# Reading a Minibinder's Interface with DNA-Deoxyinosine Glycosylase

The target is a bacterial DNA-deoxyinosine glycosylase.

Target sequence: MKNATPETKTAKHGRTPHGQIHNIPPLYNEHSRNLILGSFPSVASRAEKFFYAHPQNRFWKVIAAVFSSPVPATVEEKTKLILNNRLALFDVIANCTISGSADASVKEVTPNDLTPILQTARIGRIFVNGKTAEKYYLKYLAEKTGMPCICLPSTSAANASFSLEKLIAAWQVLNM

Starting design, a minibinder: MVLDIKSPADIAAALRFVRRYVERSAARGELAPMRVRFSVGDVSVVAPLGSRRARRFNPRRYLERVEEGLRLVAEASAA

Folding the sequences together gives this model.
Amino acid sequence: MKNATPETKTAKHGRTPHGQIHNIPPLYNEHSRNLILGSFPSVASRAEKFFYAHPQNRFWKVIAAVFSSPVPATVEEKTKLILNNRLALFDVIANCTISGSADASVKEVTPNDLTPILQTARIGRIFVNGKTAEKYYLKYLAEKTGMPCICLPSTSAANASFSLEKLIAAWQVLNM
Amino acid sequence: MVLDIKSPADIAAALRFVRRYVERSAARGELAPMRVRFSVGDVSVVAPLGSRRARRFNPRRYLERVEEGLRLVAEASAA
Repeated sequence: MKNATPETKTAKHGRTPHGQIHNIPPLYNEHSRNLILGSFPSVASRAEKFFYAHPQNRFWKVIAAVFSSPVPATVEEKTKLILNNRLALFDVIANCTISGSADASVKEVTPNDLTPILQTARIGRIFVNGKTAEKYYLKYLAEKTGMPCICLPSTSAANASFSLEKLIAAWQVLNM
Repeated sequence: MVLDIKSPADIAAALRFVRRYVERSAARGELAPMRVRFSVGDVSVVAPLGSRRARRFNPRRYLERVEEGLRLVAEASAA
């Protein structure tokens, strides 16, 4: 086994660690029918290795309200909430490059592969959580899936003009 | 193109337009890249219509998915 690591010598720009950028496996089973895509997991989600872990992201409150369920606290409760309601979770971007924080731009995107989900589950609808996810879905994934997407207002705290009540109303389409 | 649908009549007209566009394009063997966005309130259905890979594109199935998405969005908006 060679320890001469050709891949380490070509660190682009020299600042961006790669390896495990999208380190969360997709959440789905054969009963999933509605796939929800984000763009790329937050720092908190990557640190916790689970979707929508940022404490200010309203995703779990929104899903719980839409399906008339308690707000889940643990990974197990969140997993059950998703799977029992025939949902699937993933993101569009597997890895990407960001150069500089002040001039940050997303470059060198490698999209995730939805094939395992689409071959296992009969996904009927693809939802995207916010306009950024929509942009990346249309750019990288839509031609391969041949499916339109339904864009919902972002549950991120950055979408501060949307109240929790307004988000819940818009997201009700998941339970239809 | 973005259509801001607020009533059942607007949905029906938008669907007729999309159907005619897809059928004409398929009949002529000309599927140009196109994106159609239907917005009802804060929810949108986005349908990329055209592709250079037309031979793998099923217009009927695509239209069925667009129609279903618009129906769901319209129902959610009426609630």

Nothing here has been measured in a laboratory: the structures are computed, and each effect is called from how a structure prediction model scores the interface.

## 1. p.Leu72Arg and p.Ala76Val

The starting design is the first reference. Both swaps sit on the binder's second helix. Leu72 packs against the target's Arg125 and Met176, and Ala76 rests on the target's Val173 and Met176.

Taken alone, the double mutant may well bind the target far less tightly than the reference, by prediction. The reference stays as it is.

The model finds no pose it trusts, so new contacts can't be read. A likely reason is charge: Arg72 would bring a positive group to a greasy patch that already has the target's own Arg125 beside it. Val76 is a milder change, but the two aren't separated.

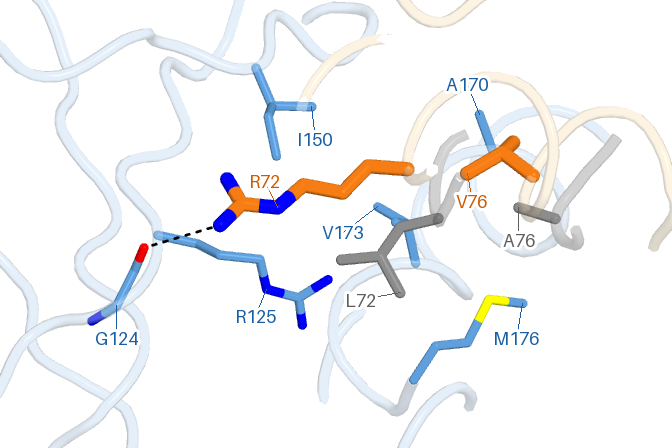
Close-up of p.Leu72Arg and p.Ala76Val, with old side chains in gray, new ones in orange and target residues including Arg125, Val173 and Met176 in blue. Throughout, dashed lines are the polar contacts of just the one model drawn; a bond that most other predictions lack is treated as absent in the text.

## 2. p.Val46Thr and p.Val66Gly

Val46, on the third strand, packs on the target's Glu134, Leu138 and Cys149, and its backbone pairs with that of Cys149. Val66, on the second helix, packs on the target's Pro148.

With both swaps, the predicted hold of the binder on the target loosens, and the mutant is set aside.

Thr46 keeps the backbone pairing and the contact with Leu138, and adds a hydrogen bond to Glu134. Gly66 touches nothing steadily. Nearby, the binder's Tyr62 loses Pro148 and Arg65 loses its hydrogen bond to the backbone of the target's Gly124, while Val45 and Ala47 pick up contacts with Ile150 and Pro148. Glycine has no side chain to cover Pro148, which may explain part of the loss; the share due to Thr46 is unknown.

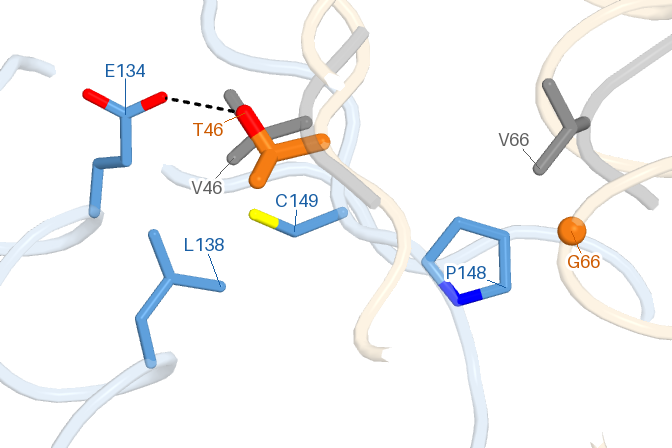
Close-up of p.Val46Thr and p.Val66Gly beside the target's Glu134, Leu138, Pro148 and Cys149.

## 3. p.Pro48Leu and p.Ala79Gln

Pro48 lies on the third strand and packs on the target's Leu138. Ala79, at the binder's very end, has no steady contact with the target.

This pair is worth a look, because it is predicted to improve binding to the target by a large margin. The mutant becomes the new reference, carrying Leu48 and Gln79.

Leu48 now packs on the target's Glu143, and Gln79 only grazes Met176. Elsewhere, Phe57 gains a contact with the target's Gly146, while Arg65 gives up its hydrogen bond to the backbone of Gly124. Leucine's larger nonpolar side chain may fill this spot better than proline's small ring, but the swaps came together and the credit can't be divided.

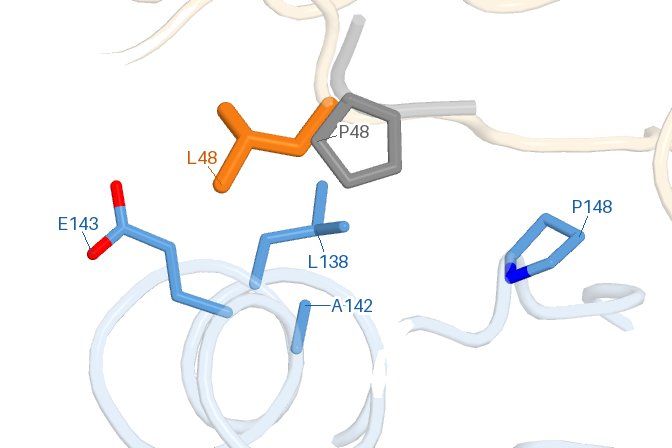
Close-up of p.Pro48Leu beside the target's Leu138, Ala142, Glu143 and Pro148.

## 4. p.Arg53Val and p.Leu72Ala

Arg53 sits in a loop with no steady contact. Leu72, on the second helix, now packs on the target's Arg125, Val173 and Met176.

Evaluated: p.Arg53Val with p.Leu72Ala. This binder is predicted to bind about as strongly as the reference, which is kept.

Val53 still touches nothing steadily, and Ala72 makes only light contact with the same three residues. Around Glu143, the binder's Ser51 loses a hydrogen bond while Arg52 gains a salt bridge; Phe57 also reaches Thr145. Alanine is smaller but still nonpolar, which may be enough for this patch, although the changes around Glu143 could be masking a small cost.

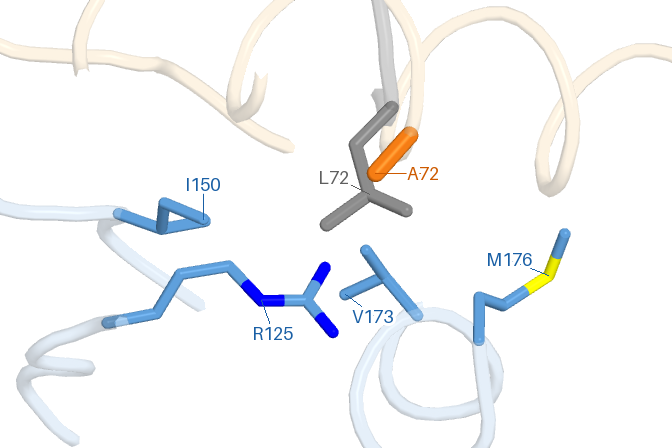
Close-up of p.Leu72Ala beside the target's Arg125, Ile150, Val173 and Met176.

## 5. p.Arg56Lys and p.Arg65Met

Arg56 is a loop residue without steady contacts. Arg65, on the second helix, packs along the target's Met147 and Pro148.

Swapping in both is expected to leave the binder about as good a binder of the target as before. The reference doesn't change.

Lys56 remains free of the target, and Met65 packs on the same two residues that Arg65 did. Both side chains at 65 are long, and the surface they cover is nonpolar, so the positive charge is probably not what matters here.

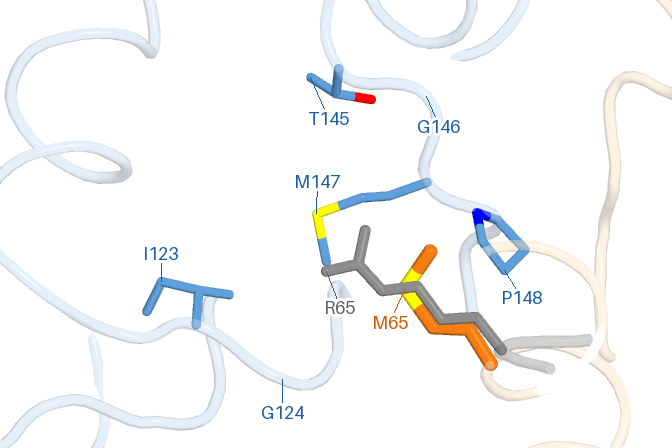
Close-up of p.Arg65Met beside target residues including Gly146, Met147 and Pro148.

## 6. p.Gly50Ser and p.Arg52Lys

These two loop positions flank Ser51, which hydrogen-bonds to the target's Glu143. Neither Gly50 nor Arg52 has a steady contact of its own.

Taken alone, the double mutant may well bind the target less tightly than the reference, according to the model. It isn't carried forward.

Ser50 takes up a hydrogen bond to Glu143, Lys52 brushes the same residue, and Ser51 loses its bond. On paper, one serine has replaced its neighbor, so the contacts don't explain the decline. One possibility is that the loop gives up some of glycine's flexibility.

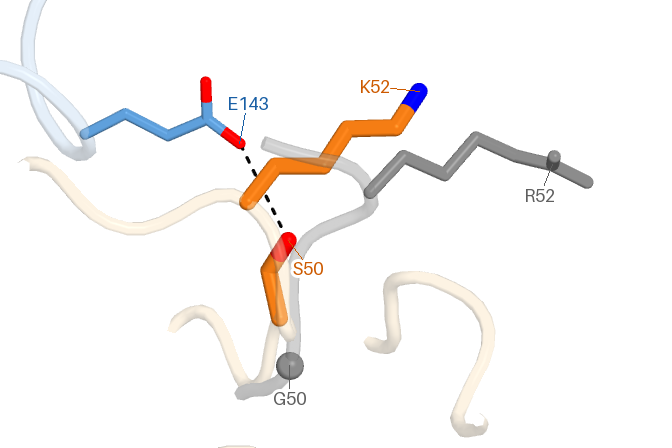
Close-up of p.Gly50Ser and p.Arg52Lys beside the target's Glu143.

## 7. p.Phe57Arg and p.Leu72Ala

Phe57 is a loop residue packed on the target's Gly146. Leu72 is back for the same swap as before, from its place against Arg125, Val173 and Met176.

With this pair, the predicted hold of the binder on the target is essentially unchanged, and the reference remains in place.

Arg57 has no steady contact, and Ala72 again touches its three neighbors only lightly. Glycine offers no side chain to pack against, so losing Phe57's contact may cost little. Ala72 is tolerated here with a different partner, which strengthens the case that leucine's full bulk isn't essential.

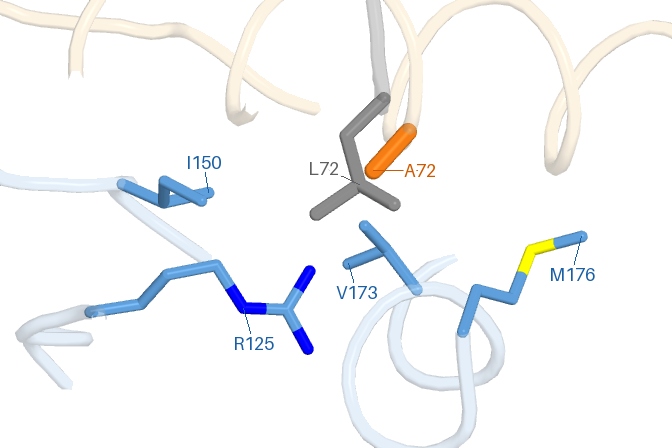
Close-up of p.Leu72Ala beside the target's Arg125, Ile150, Val173 and Met176.

## 8. p.Tyr62Leu and p.Glu68Asp

Both positions are on the second helix. Tyr62 packs on the target's Gly146, Met147 and Pro148, while Glu68 makes no steady contact.

The pair is worth a look, because it is predicted to improve binding to the target, plainly though not dramatically. It becomes the reference, adding Leu62 and Asp68 to Leu48 and Gln79.

Leu62 makes only slight contact with Gly146 and Pro148, Asp68 stays clear of the target, and Phe57 loses Gly146. The contacts thin out while the prediction improves, so they don't account for the gain, and neither swap can claim it.

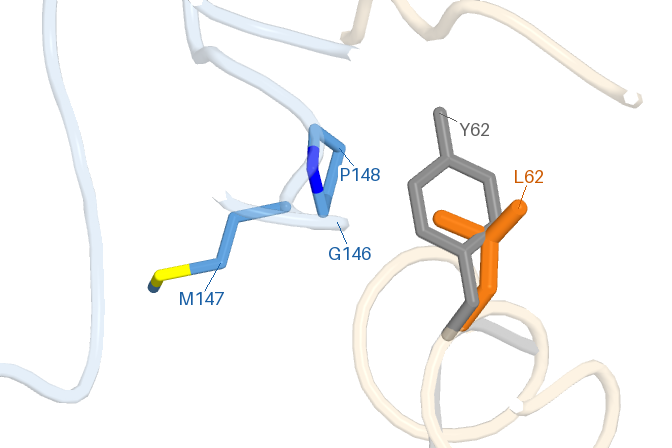
Close-up of p.Tyr62Leu beside the target's Gly146, Met147 and Pro148.

## 9. p.Arg35Pro and p.Arg65Met

Arg35, on the second strand, packs on the target's Leu138. Arg65 packs on Met147 and Pro148, as it did when methionine was tried there earlier.

Evaluated: p.Arg35Pro with p.Arg65Met. This binder is predicted to bind far more weakly than the reference, and it is dropped.

Pro35 barely reaches Leu138, and Met65 finds no steady partner. Val66 loses Pro148, and Leu72 loses Arg125 and Val173. Proline lacks the backbone hydrogen that strands use for pairing, so a disturbed strand is a plausible cause. Met65 was tolerated in its earlier pairing, which points suspicion toward Pro35 without proving it.

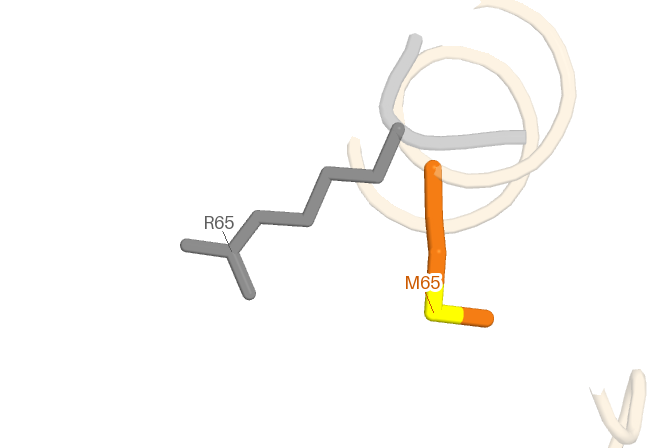
Close-up of p.Arg65Met with the old binder laid onto the new pose, where no target residue is close enough to be drawn.

## 10. p.Arg37Tyr and p.Arg65Ile

Arg37, on the second strand, forms a salt bridge with the target's Glu134, despite having the like-charged Lys131 nearby. Arg65 again covers Met147 and Pro148.

Swapping in both is expected to leave a much weaker binder of the target. The reference holds.

Tyr37 only skims Glu134 and Leu138. Ile65 keeps Pro148 but not Met147, and Val66 loses Pro148. Tyrosine carries no positive charge to answer Glu134, a likely part of the loss, though shorter Ile65 may contribute.

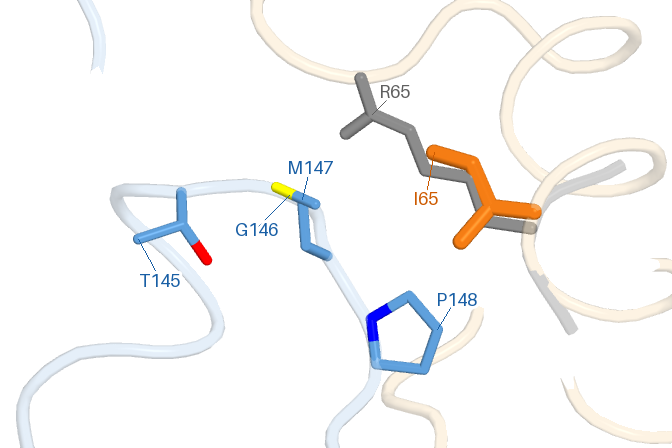
Close-up of p.Arg65Ile beside target residues including Gly146, Met147 and Pro148.

## 11. p.Arg37Lys and p.Ala76Phe

Arg37 starts from the same salt bridge with Glu134. Ala76, on the second helix, packs on the target's Val173 and Met176.

Taken alone, the double mutant may well bind the target about as tightly as the reference, by prediction. It isn't adopted.

Lys37 keeps the salt bridge and also packs on Glu134. Phe76 spreads over Ala170, Gln172, Val173 and Met176. Meanwhile, the binder's Arg56 comes near the like-charged Lys144. Keeping the positive charge at 37 probably preserves what Glu134 needs; the wider contact from Phe76 brings no visible benefit.

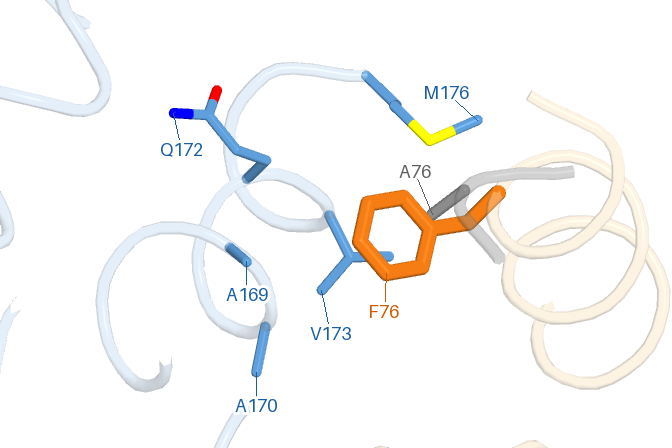
Close-up of p.Ala76Phe beside target residues including Ala170, Gln172, Val173 and Met176.

## 12. p.Val46Asn and p.Glu75Leu

Val46 packs on Glu134 and Leu138 and pairs through its backbone with Cys149. Glu75, on the second helix, packs on Met176.

With both swaps, the predicted hold of the binder on the target stays about the same, so the reference stands.

Asn46 retains those contacts, packs on Cys149 and adds a side-chain hydrogen bond to that residue's backbone. Leu75 still packs on Met176. Arg35, Arg52 and Arg65 also gain contacts, with Lys139, Glu143 and the backbone of Gly124. Asparagine's polar group finds a partner, which may offset the loss of a greasy side chain.

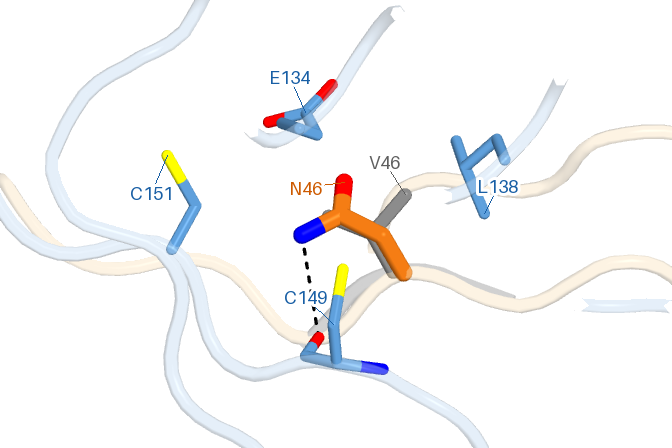
Close-up of p.Val46Asn beside the target's Glu134, Leu138, Cys149 and Cys151.

## 13. p.Arg35Tyr and p.Arg55Glu

Arg35 packs on the target's Leu138 from the second strand. Arg55 is in a loop, without steady contact.

The pair is worth a look, because it doesn't noticeably move predicted binding to the target. The reference is retained.

Tyr35 still packs on Leu138, and Glu55 touches nothing steadily. Both residues tried here are large enough to cover a leucine, so size probably matters more than charge at 35.

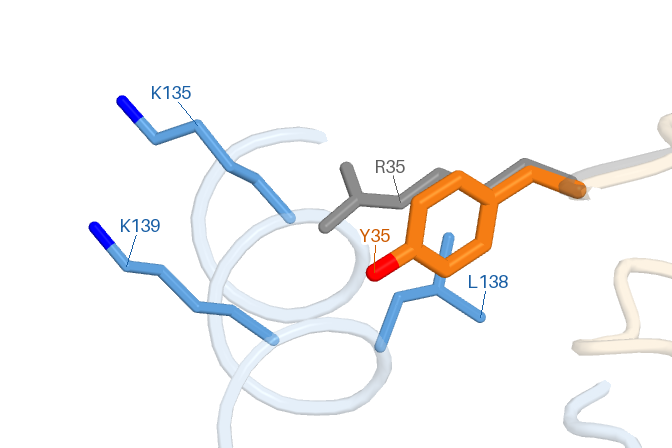
Close-up of p.Arg35Tyr beside the target's Lys135, Leu138 and Lys139.

## 14. p.Arg55Asp and p.Asp68Lys

Neither position has a steady contact: Arg55 is in its loop, and Asp68 is on the second helix.

Evaluated: p.Arg55Asp with p.Asp68Lys. This binder is predicted to bind about as strongly as the reference, which again carries on.

Asp55 and Lys68 remain without steady contacts, while the backbone of Arg52 gains a hydrogen bond to Glu143. Reversing charge at both sites probably matters little because neither side chain engages the target.

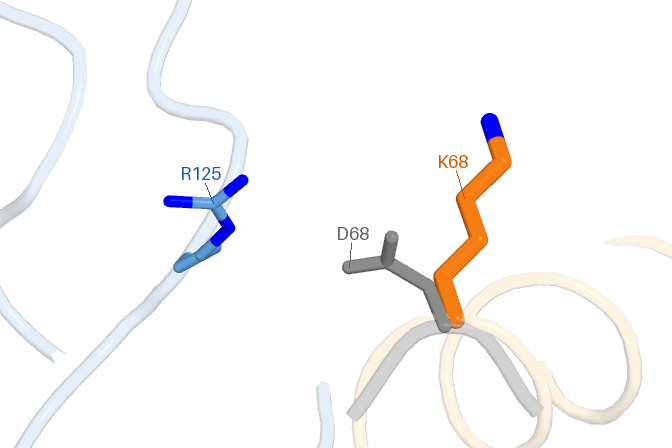
Close-up of p.Asp68Lys beside the target's Arg125.

## 15. p.Arg37Lys and p.Ser44Phe

Arg37 holds its salt bridge with Glu134. Ser44, on the third strand, pairs backbone to backbone with the target's Cys151.

Swapping in both is expected to leave a far weaker binder of the target, and the reference is unchanged.

No trustworthy pose emerges, so the new contacts are unknown. Lys37 was tolerated alongside Phe76, which makes Phe44 the likelier problem: its bulky ring may not fit where the strands pair closely.

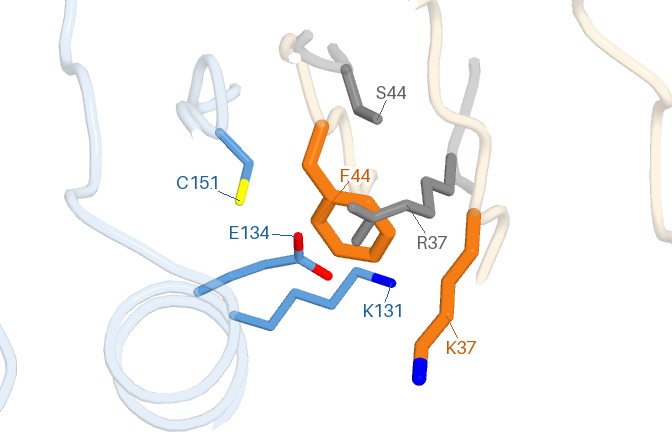
Close-up of p.Ser44Phe and p.Arg37Lys, laid onto the earlier design's pose, beside the target's Lys131, Glu134 and Cys151.

## The final design

The last reference is the overall best, predicted to bind far better than the starting design. It differs by p.Pro48Leu, p.Tyr62Leu, p.Glu68Asp and p.Ala79Gln.

Final sequence: MVLDIKSPADIAAALRFVRRYVERSAARGELAPMRVRFSVGDVSVVALLGSRRARRFNPRRLLERVEDGLRLVAEASAQ

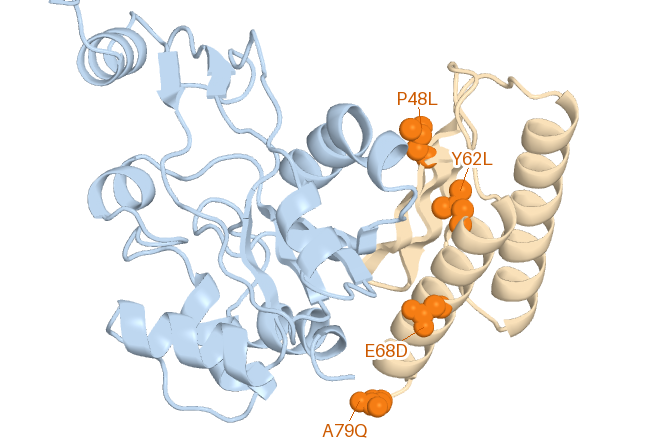
The whole final complex, with the target in pale blue, the binder in pale orange and the side chains that differ from the start as orange spheres.

## What this target wants from a binder

The predictions favor a strand that pairs with the target's Cys149 and Cys151. Position 44 is best kept small, since phenylalanine is the likely culprit in a large loss. Position 46 accepts valine or asparagine; threonine was tried only beside the Val66Gly swap, so its poorer result remains ambiguous.

Position 37 wants a positive charge facing Glu134: arginine and lysine can both serve, while tyrosine appears in a much weaker pair. Position 35 wants a sizable side chain over Leu138, either arginine or tyrosine, and proline is best avoided. Leucine at 48 belongs to a strongly favored pair.

On the second helix, positions 72 and 76 face a largely nonpolar patch around Val173 and Met176. Leucine or alanine suits 72, and alanine or phenylalanine suits 76; arginine at 72 is a poor bet beside Arg125. Position 65 favors a long side chain over Met147 and Pro148, with arginine the safest and methionine dependent on its partner. Valine at 66 covers Pro148, and glycine there is risky.

Near Glu143, keeping Gly50, Ser51 and Arg52 together is the cautious choice. Positions 55 and 68 seem free to vary, and more contacts don't reliably mean stronger predicted binding.